Client: How can an antibody grip a site that mixes positively charged arginines with bulky tryptophans and a partly polar helix? My target is the UPF0102 protein CYA_0708 from Cyanophyceae: MPKRTSLQNMGEAGEACVRQYLEEQGWQILAQQWRCRWGELDLVASRAGELIFVEVKTRSGQGWDQKGLLAVGIQKQQRLIRAAQAFLSQHPDLAELACRFDVALVEQRPGKEGVSYALADYLQGAFELWE

My starting Fv, numbered sequentially along each chain, is: VH: EVKLEESGGGLVQPGGSMKLSCAASGFAFRYAEMDWVRQSPEKGLEWVAEIFLNGRLIAIHYAESVKGRFTVSRDDSKSSVYLQMNSLRAEDTGIYYCSGLDFEYWGQGTLVTVSA VL: QVVLTQSPGIMSASPGEKVTITCSASSSVKSVYWFQQKPGTSPKLWIYSTSNLASGVPARFRGSGSGTSYSLTISRMEAEDAATYYCQQFKDNRITFGGGTKLEIK

Folding the sequences together gives this model.
Amino acid sequence: MPKRTSLQNMGEAGEACVRQYLEEQGWQILAQQWRCRWGELDLVASRAGELIFVEVKTRSGQGWDQKGLLAVGIQKQQRLIRAAQAFLSQHPDLAELACRFDVALVEQRPGKEGVSYALADYLQGAFELWE
Amino acid sequence: EVKLEESGGGLVQPGGSMKLSCAASGFAFRYAEMDWVRQSPEKGLEWVAEIFLNGRLIAIHYAESVKGRFTVSRDDSKSSVYLQMNSLRAEDTGIYYCSGLDFEYWGQGTLVTVSA
Amino acid sequence: QVVLTQSPGIMSASPGEKVTITCSASSSVKSVYWFQQKPGTSPKLWIYSTSNLASGVPARFRGSGSGTSYSLTISRMEAEDAATYYCQQFKDNRITFGGGTKLEIK
Repeated sequence: MPKRTSLQNMGEAGEACVRQYLEEQGWQILAQQWRCRWGELDLVASRAGELIFVEVKTRSGQGWDQKGLLAVGIQKQQRLIRAAQAFLSQHPDLAELACRFDVALVEQRPGKEGVSYALADYLQGAFELWE
Repeated sequence: EVKLEESGGGLVQPGGSMKLSCAASGFAFRYAEMDWVRQSPEKGLEWVAEIFLNGRLIAIHYAESVKGRFTVSRDDSKSSVYLQMNSLRAEDTGIYYCSGLDFEYWGQGTLVTVSA
Repeated sequence: QVVLTQSPGIMSASPGEKVTITCSASSSVKSVYWFQQKPGTSPKLWIYSTSNLASGVPARFRGSGSGTSYSLTISRMEAEDAATYYCQQFKDNRITFGGGTKLEIK
């Protein structure tokens, strides 16, 4: 069986945390870790005429600048926009939905059975497809 | 079901011009990156150009061998990509393909022959 | 621009043989794609992002590599695998193909 790194495990746990949050808020998850030539979309979800692409950042510990942690650099935004366009090109049924990019910050915390993961912050509309 | 169909190829003299078309269906065309690729016995597969949406603007990149002579354009209302070829040379002879969805789909190709 | 050199240019293999086709890049790239083409047909995406098999590609195919050295491997040659294989890269918004490897069945 292939072995995962601790960083991959933490990233997947963070995405699972955000996925659960989105489902509790009524979003249907359409894709997770969707890859193309230009990048990767962490989570893609839809709800009643809306489509979102959610970038998940997971951290361990404390001491980070919380406002800076939600920022997505311009180069990363460009890669995410190209990846989202590739996703939309393959899904004509979703191509006309209003869409946006959200950023979720997940914190790894000590828990009863090792570590736990909690949503620390969620920024709706961090950037748009054509901004 | 994704379909791509090239047309407009044929025989042309050196120095002449020709316009190729690629009609697309089965995907959300306006978001797609589209590519032109040509093939000859001497050079094999050779990428010619790409056209894609870069934010609000259409971006186009060309292979050095065709820059200044070829122009790519698109018409989203017709789900079509075009290749205007000017100042044609014998080395431009080949089968011209359009490709989309990250090279997953290819048309059947249209033959361009540049010969006196 | 990045030049891709494929080796060998032509090879033959008997049914059941292991086949390895290489693609060498003139400078480091992040990944390569592989295409299969049979006479009279369009190229088909065969392997994407170095190691992922495209839809419908038999499990006997494998892609691997990194940096400047990439390969396509067939664990057990079958007659239907006879074709020309091309590698492709896309660094710096410049797409280039290798010169192709013609694989024949013996």

Consultant: It must balance charge pairing, hydrogen bonding and packing. All structures and binding outcomes here are predicted, not measured.

Client: Heavy-chain E33 touches target W38 and forms a salt bridge with R82, which heavy-chain F52 also contacts. Can E33P+F52L be regarded as beneficial?

Consultant: No, it is predicted to be highly detrimental. No reliable binding arrangement emerges, and this mutant cannot separate the two replacements.

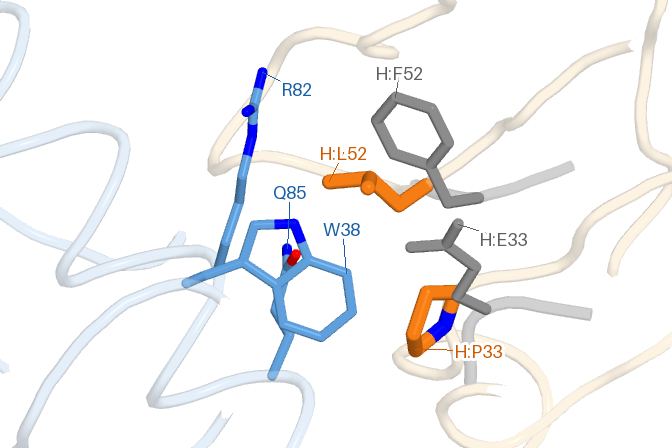
Heavy-chain E33P+F52L near target W38, R82 and Q85, with old side chains gray, new ones orange and target residues blue. Only one of the repeated predictions is pictured each time, with dashes for its possible hydrogen bonds; only those that persist from model to model count as bonds in the text.

Client: Gain, loss or no change from heavy-chain E33P alone, replacing that same partner of target W38 and R82?

Consultant: A large predicted loss, again with uncertain docking. Proline removes a charge and constrains the backbone, and either might matter in this sequence.

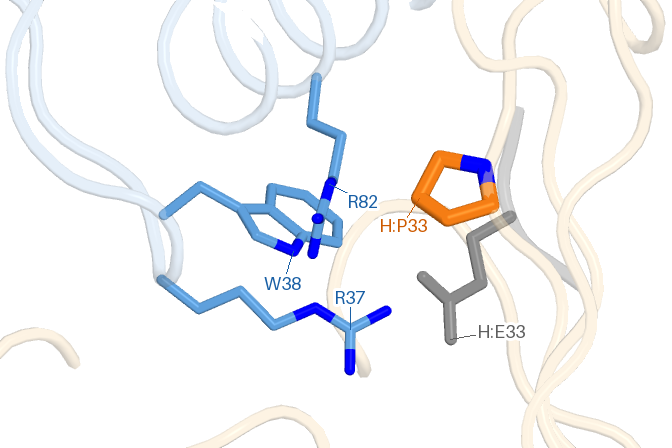
Heavy-chain E33P near target R37, W38 and R82.

Client: Heavy-chain E104 has no consistent target contact. How does E104Q change affinity?

Consultant: It probably raises it, by prediction, and this mutant becomes the parent sequence. Glutamine only grazes target Q90, so shedding the charge may matter more than that contact.

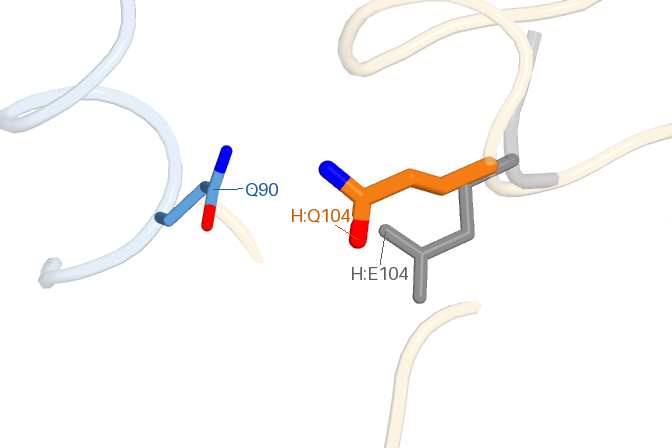
Heavy-chain E104Q near target Q90.

Client: Heavy-chain F52 rests against target R82, and heavy-chain Q104 grazes target Q90. Is F52K+Q104V a stronger binder than the parent sequence?

Consultant: No, it is predicted to be far weaker, with no dependable placement. Lysine might repel target R82, but the valine could also contribute.

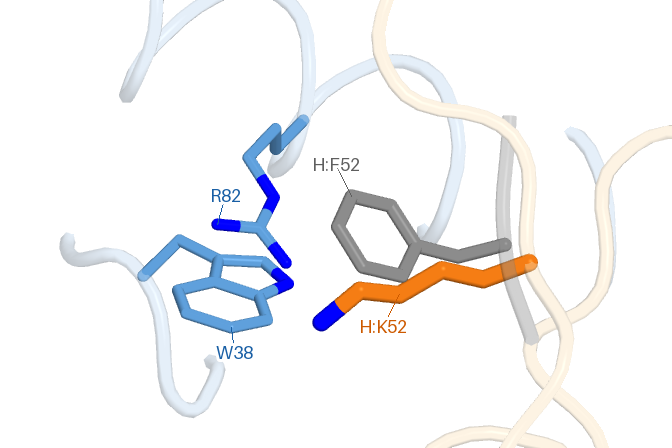
Heavy-chain F52K near target W38 and R82.

Client: In the parent sequence, heavy-chain E33 now pairs with target R37 and touches W38. Briefly, how does E33P change binding here?

Consultant: It sharply erodes predicted binding, leaving no trustworthy contacts to interpret. Heavy-chain E104Q does not make this proline tolerable.

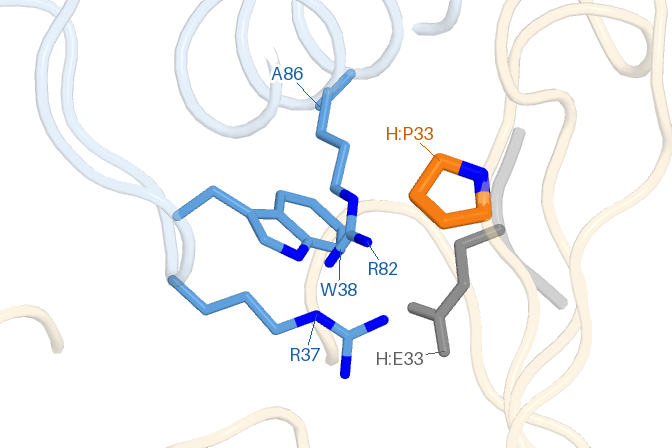
Heavy-chain E33P near target R37, W38, R82 and A86.

Client: Heavy-chain L53 brushes target Q85, heavy-chain R56 lies against target W130, and light-chain N93 skims target R82. Would heavy-chain L53V+R56Y with light-chain N93S make a poorer binder?

Consultant: Yes, a poorer one is predicted. Tyrosine and serine retain their predecessors' contacts, while valine loses target Q85. New salt bridges to target R37 and R82 also appear, so the contacts do not readily explain the decline.

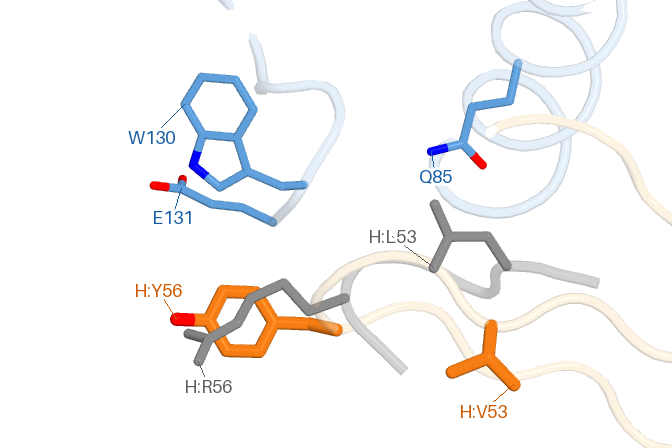
Heavy-chain L53V+R56Y near target Q85, W130 and E131.

Client: Heavy-chain A28 shares a backbone hydrogen bond with target S89. Heavy-chain G55 skims target Q85, L129 and W130, and heavy-chain Q104 grazes target Q90. Is A28H+G55M+Q104T beneficial?

Consultant: No, it is computed to be very detrimental. Histidine adds target A95, methionine makes only glancing contacts, and threonine loses target Q90. Heavy-chain R30 loses its bonds to target A95 and E96, a plausible cost that cannot be assigned to one replacement.

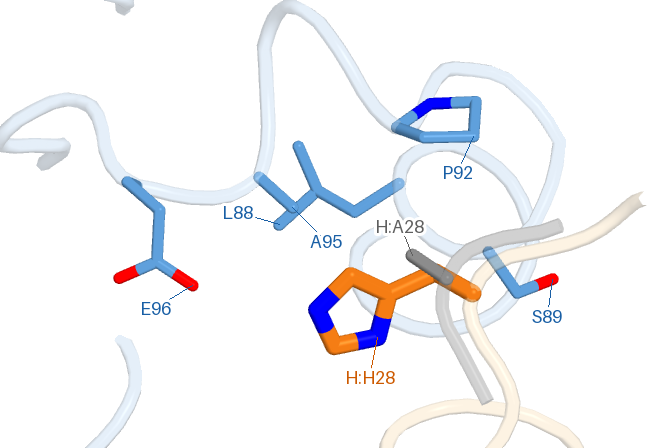
Heavy-chain A28H near target S89, A95 and E96.

Client: Gain, loss or no change from heavy-chain G55Y, replacing the glycine that skims target Q85, L129 and W130?

Consultant: A predicted loss. Tyrosine meets target E131, and despite new bonds to target R37, light-chain K30 approaches the similarly charged target R79. That repulsion, or losing glycine's flexibility, may be responsible.

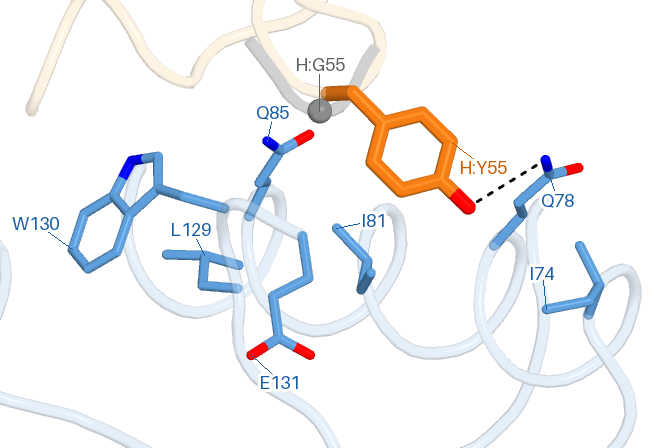
Heavy-chain G55Y near target Q85, L129, W130 and E131.

Client: Heavy-chain N54 lacks a stable partner, heavy-chain L101 contacts target S89 and Q90, and heavy-chain F103 contacts target R37. How does N54D+L101P+F103Y change affinity?

Consultant: It probably raises it, the prediction says, and all three enter the parent sequence. Aspartate forms a salt bridge with target R82, proline keeps target S89, and tyrosine has no lasting contact. The heavy-chain G55 backbone bonds to target Q85, although heavy-chain D102 loses its bridge to target R37. The new charge pair may help, but no replacement is isolated.

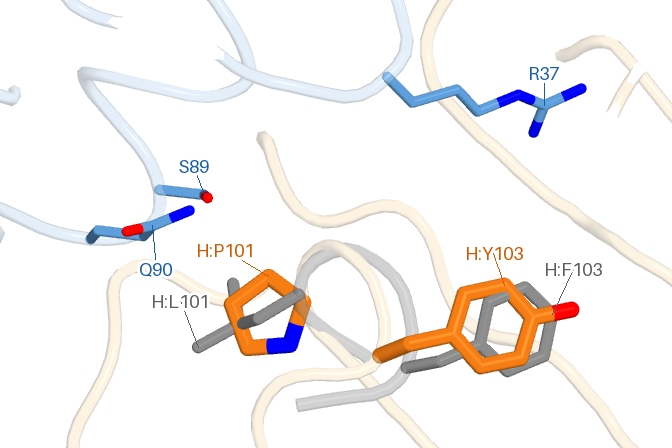
Heavy-chain L101P+F103Y near target R37, S89 and Q90.

Client: Heavy-chain A28 bonds to target S89, and heavy-chain E33 pairs with target R37. Is A28S+E33A stronger than the parent sequence?

Consultant: No, it is predicted to be about equivalent and is not kept. Serine retains the backbone bond and adds target P92, while alanine meets target W38. Heavy-chain D35 takes up a salt bridge with target R37, perhaps compensating for the missing glutamate.

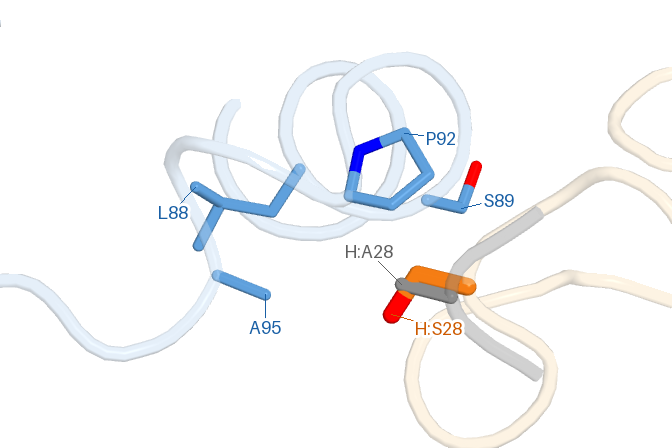
Heavy-chain A28S near target S89 and P92.

Client: Heavy-chain F27 brushes target S89 and P92, while heavy-chain L53 and R56 rest on target Q85 and W130, respectively. What does F27Y+L53I+R56T do to binding?

Consultant: It greatly erodes modelled binding. Tyrosine keeps the faint contacts, but isoleucine only grazes target Q85, threonine leaves target W130, and heavy-chain G55 loses its backbone bond. A loosened grip by that loop is a likely cause.

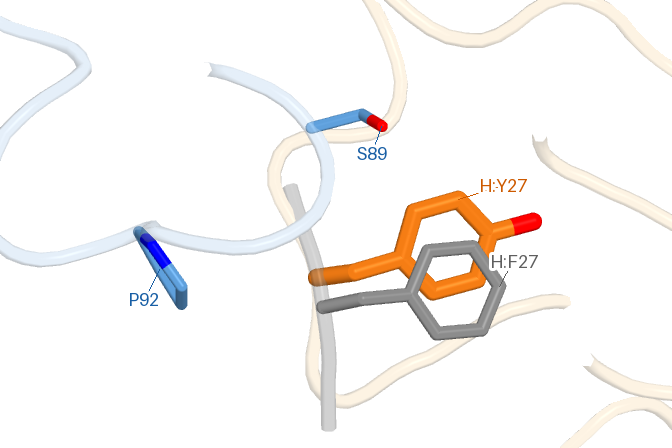
Heavy-chain F27Y near target S89 and P92.

Client: Heavy-chain A28, E33 and G55 bond to target S89, R37 and Q85, respectively. Suppose A28E+E33D+G55V were present. Would binding be poorer?

Consultant: Yes, poorer binding is expected. Both backbone bonds survive and valine adds target I81, but aspartate scarcely reaches target R37. The new glutamate also sits near target E96, where repulsion may offset its extra packing.

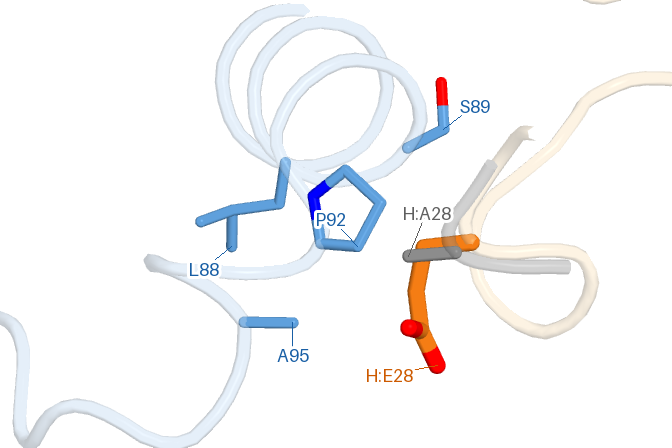
Heavy-chain A28E near target S89, P92 and A95.

Client: Heavy-chain R30 bonds to target A95 and E96, heavy-chain Y31 covers target Q85, L88, S89 and A95, and light-chain Y48 meets target R35. Can heavy-chain R30Y+Y31V with light-chain Y48F be considered beneficial?

Consultant: No, it is predicted to be detrimental. The target's A95 backbone bond and R35 contact persist, but its E96 salt bridge disappears. Valine gains target W130 while giving up Q85 and A95. Lost charge pairing and aromatic coverage may both matter.

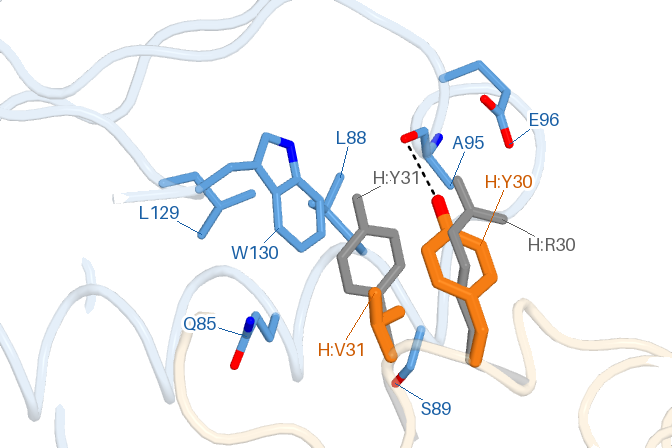
Heavy-chain R30Y+Y31V near target Q85, L88, S89, A95, E96 and W130.

Client: Heavy-chain E33 pairs with target R37, and heavy-chain R56 lies against target W130. Gain, loss or no change from E33P+R56L?

Consultant: A predicted gain, and both join the parent sequence. Proline nestles against target W38 and A86, leucine contacts target W130 and E131, and heavy-chain D35 bridges to target R37. Unlike the earlier E33P mutants, this one has heavy-chain D54 to hold target R82, which may make the glutamate dispensable. The leucine's share remains unknown.

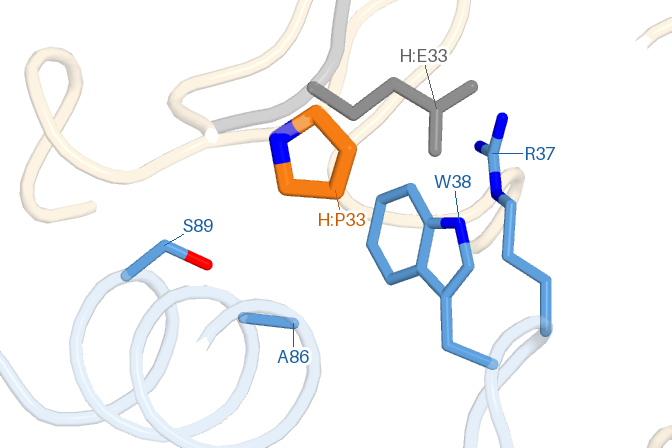
Heavy-chain E33P near target R37, W38, A86 and S89.

Client: Heavy-chain F27 brushes target S89 and P92, heavy-chain Q104 now hydrogen-bonds to target Q90, and light-chain S49 meets target R35. Is heavy-chain F27L+Q104K with light-chain S49E stronger than the parent sequence?

Consultant: No, it is predicted to be weaker. Leucine and lysine preserve the old contacts, but glutamate shifts to target C36. Light-chain Y33 and Y48 lose their packing against target R37 and R35, which may explain the decline.

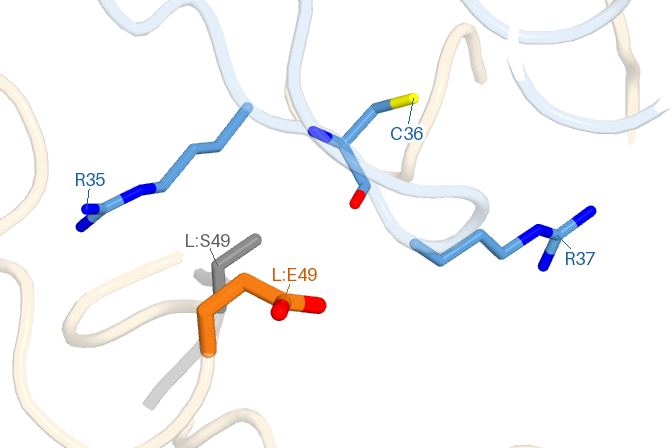
Light-chain S49E near target R35, C36 and R37.

Client: Which sequence comes out best overall?

Consultant: The one carrying heavy-chain E33P+N54D+R56L+L101P+F103Y+E104Q, with a confidently modelled interface and far better predicted binding than the start: VH: EVKLEESGGGLVQPGGSMKLSCAASGFAFRYAPMDWVRQSPEKGLEWVAEIFLDGLLIAIHYAESVKGRFTVSRDDSKSSVYLQMNSLRAEDTGIYYCSGPDYQYWGQGTLVTVSA VL: QVVLTQSPGIMSASPGEKVTITCSASSSVKSVYWFQQKPGTSPKLWIYSTSNLASGVPARFRGSGSGTSYSLTISRMEAEDAATYYCQQFKDNRITFGGGTKLEIK

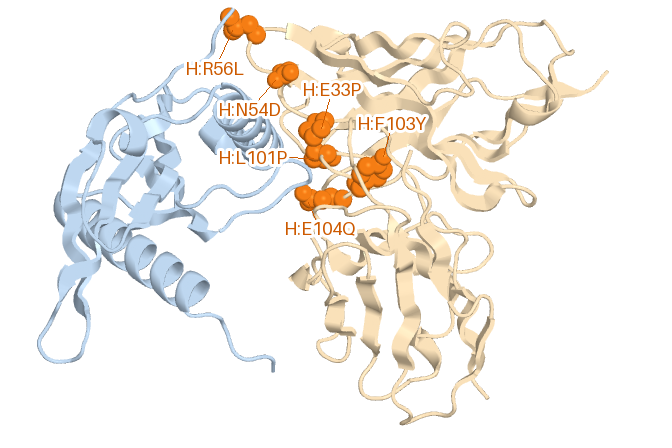
The whole final complex, with the target pale blue, the binder pale orange and side chains that differ from the start as orange spheres.

Client: What does this target want from a binder?

Consultant: The predictions favor acids and aromatics around its arginines. Target R37 takes salt bridges from heavy-chain D35, E50 and D102, with packing from heavy-chain Y103 and light-chain Y33 and F90. Target R82 takes heavy-chain D54 and F52.

Along the target helix, they favor a small residue at heavy-chain position 28, arginine at 30, tyrosine at 31, leucine at 53, glycine at 55, and neutral glutamine over glutamate at 104. Nonpolar heavy-chain P33 and L56 meet the target's tryptophans, although that proline is favored only alongside the other retained replacements.

They argue against bulk at heavy-chain position 55 and, less certainly because those replacements come in groups, against placing like charges near target R82 or E96 or loosening contact with target R35, Q85 and W130.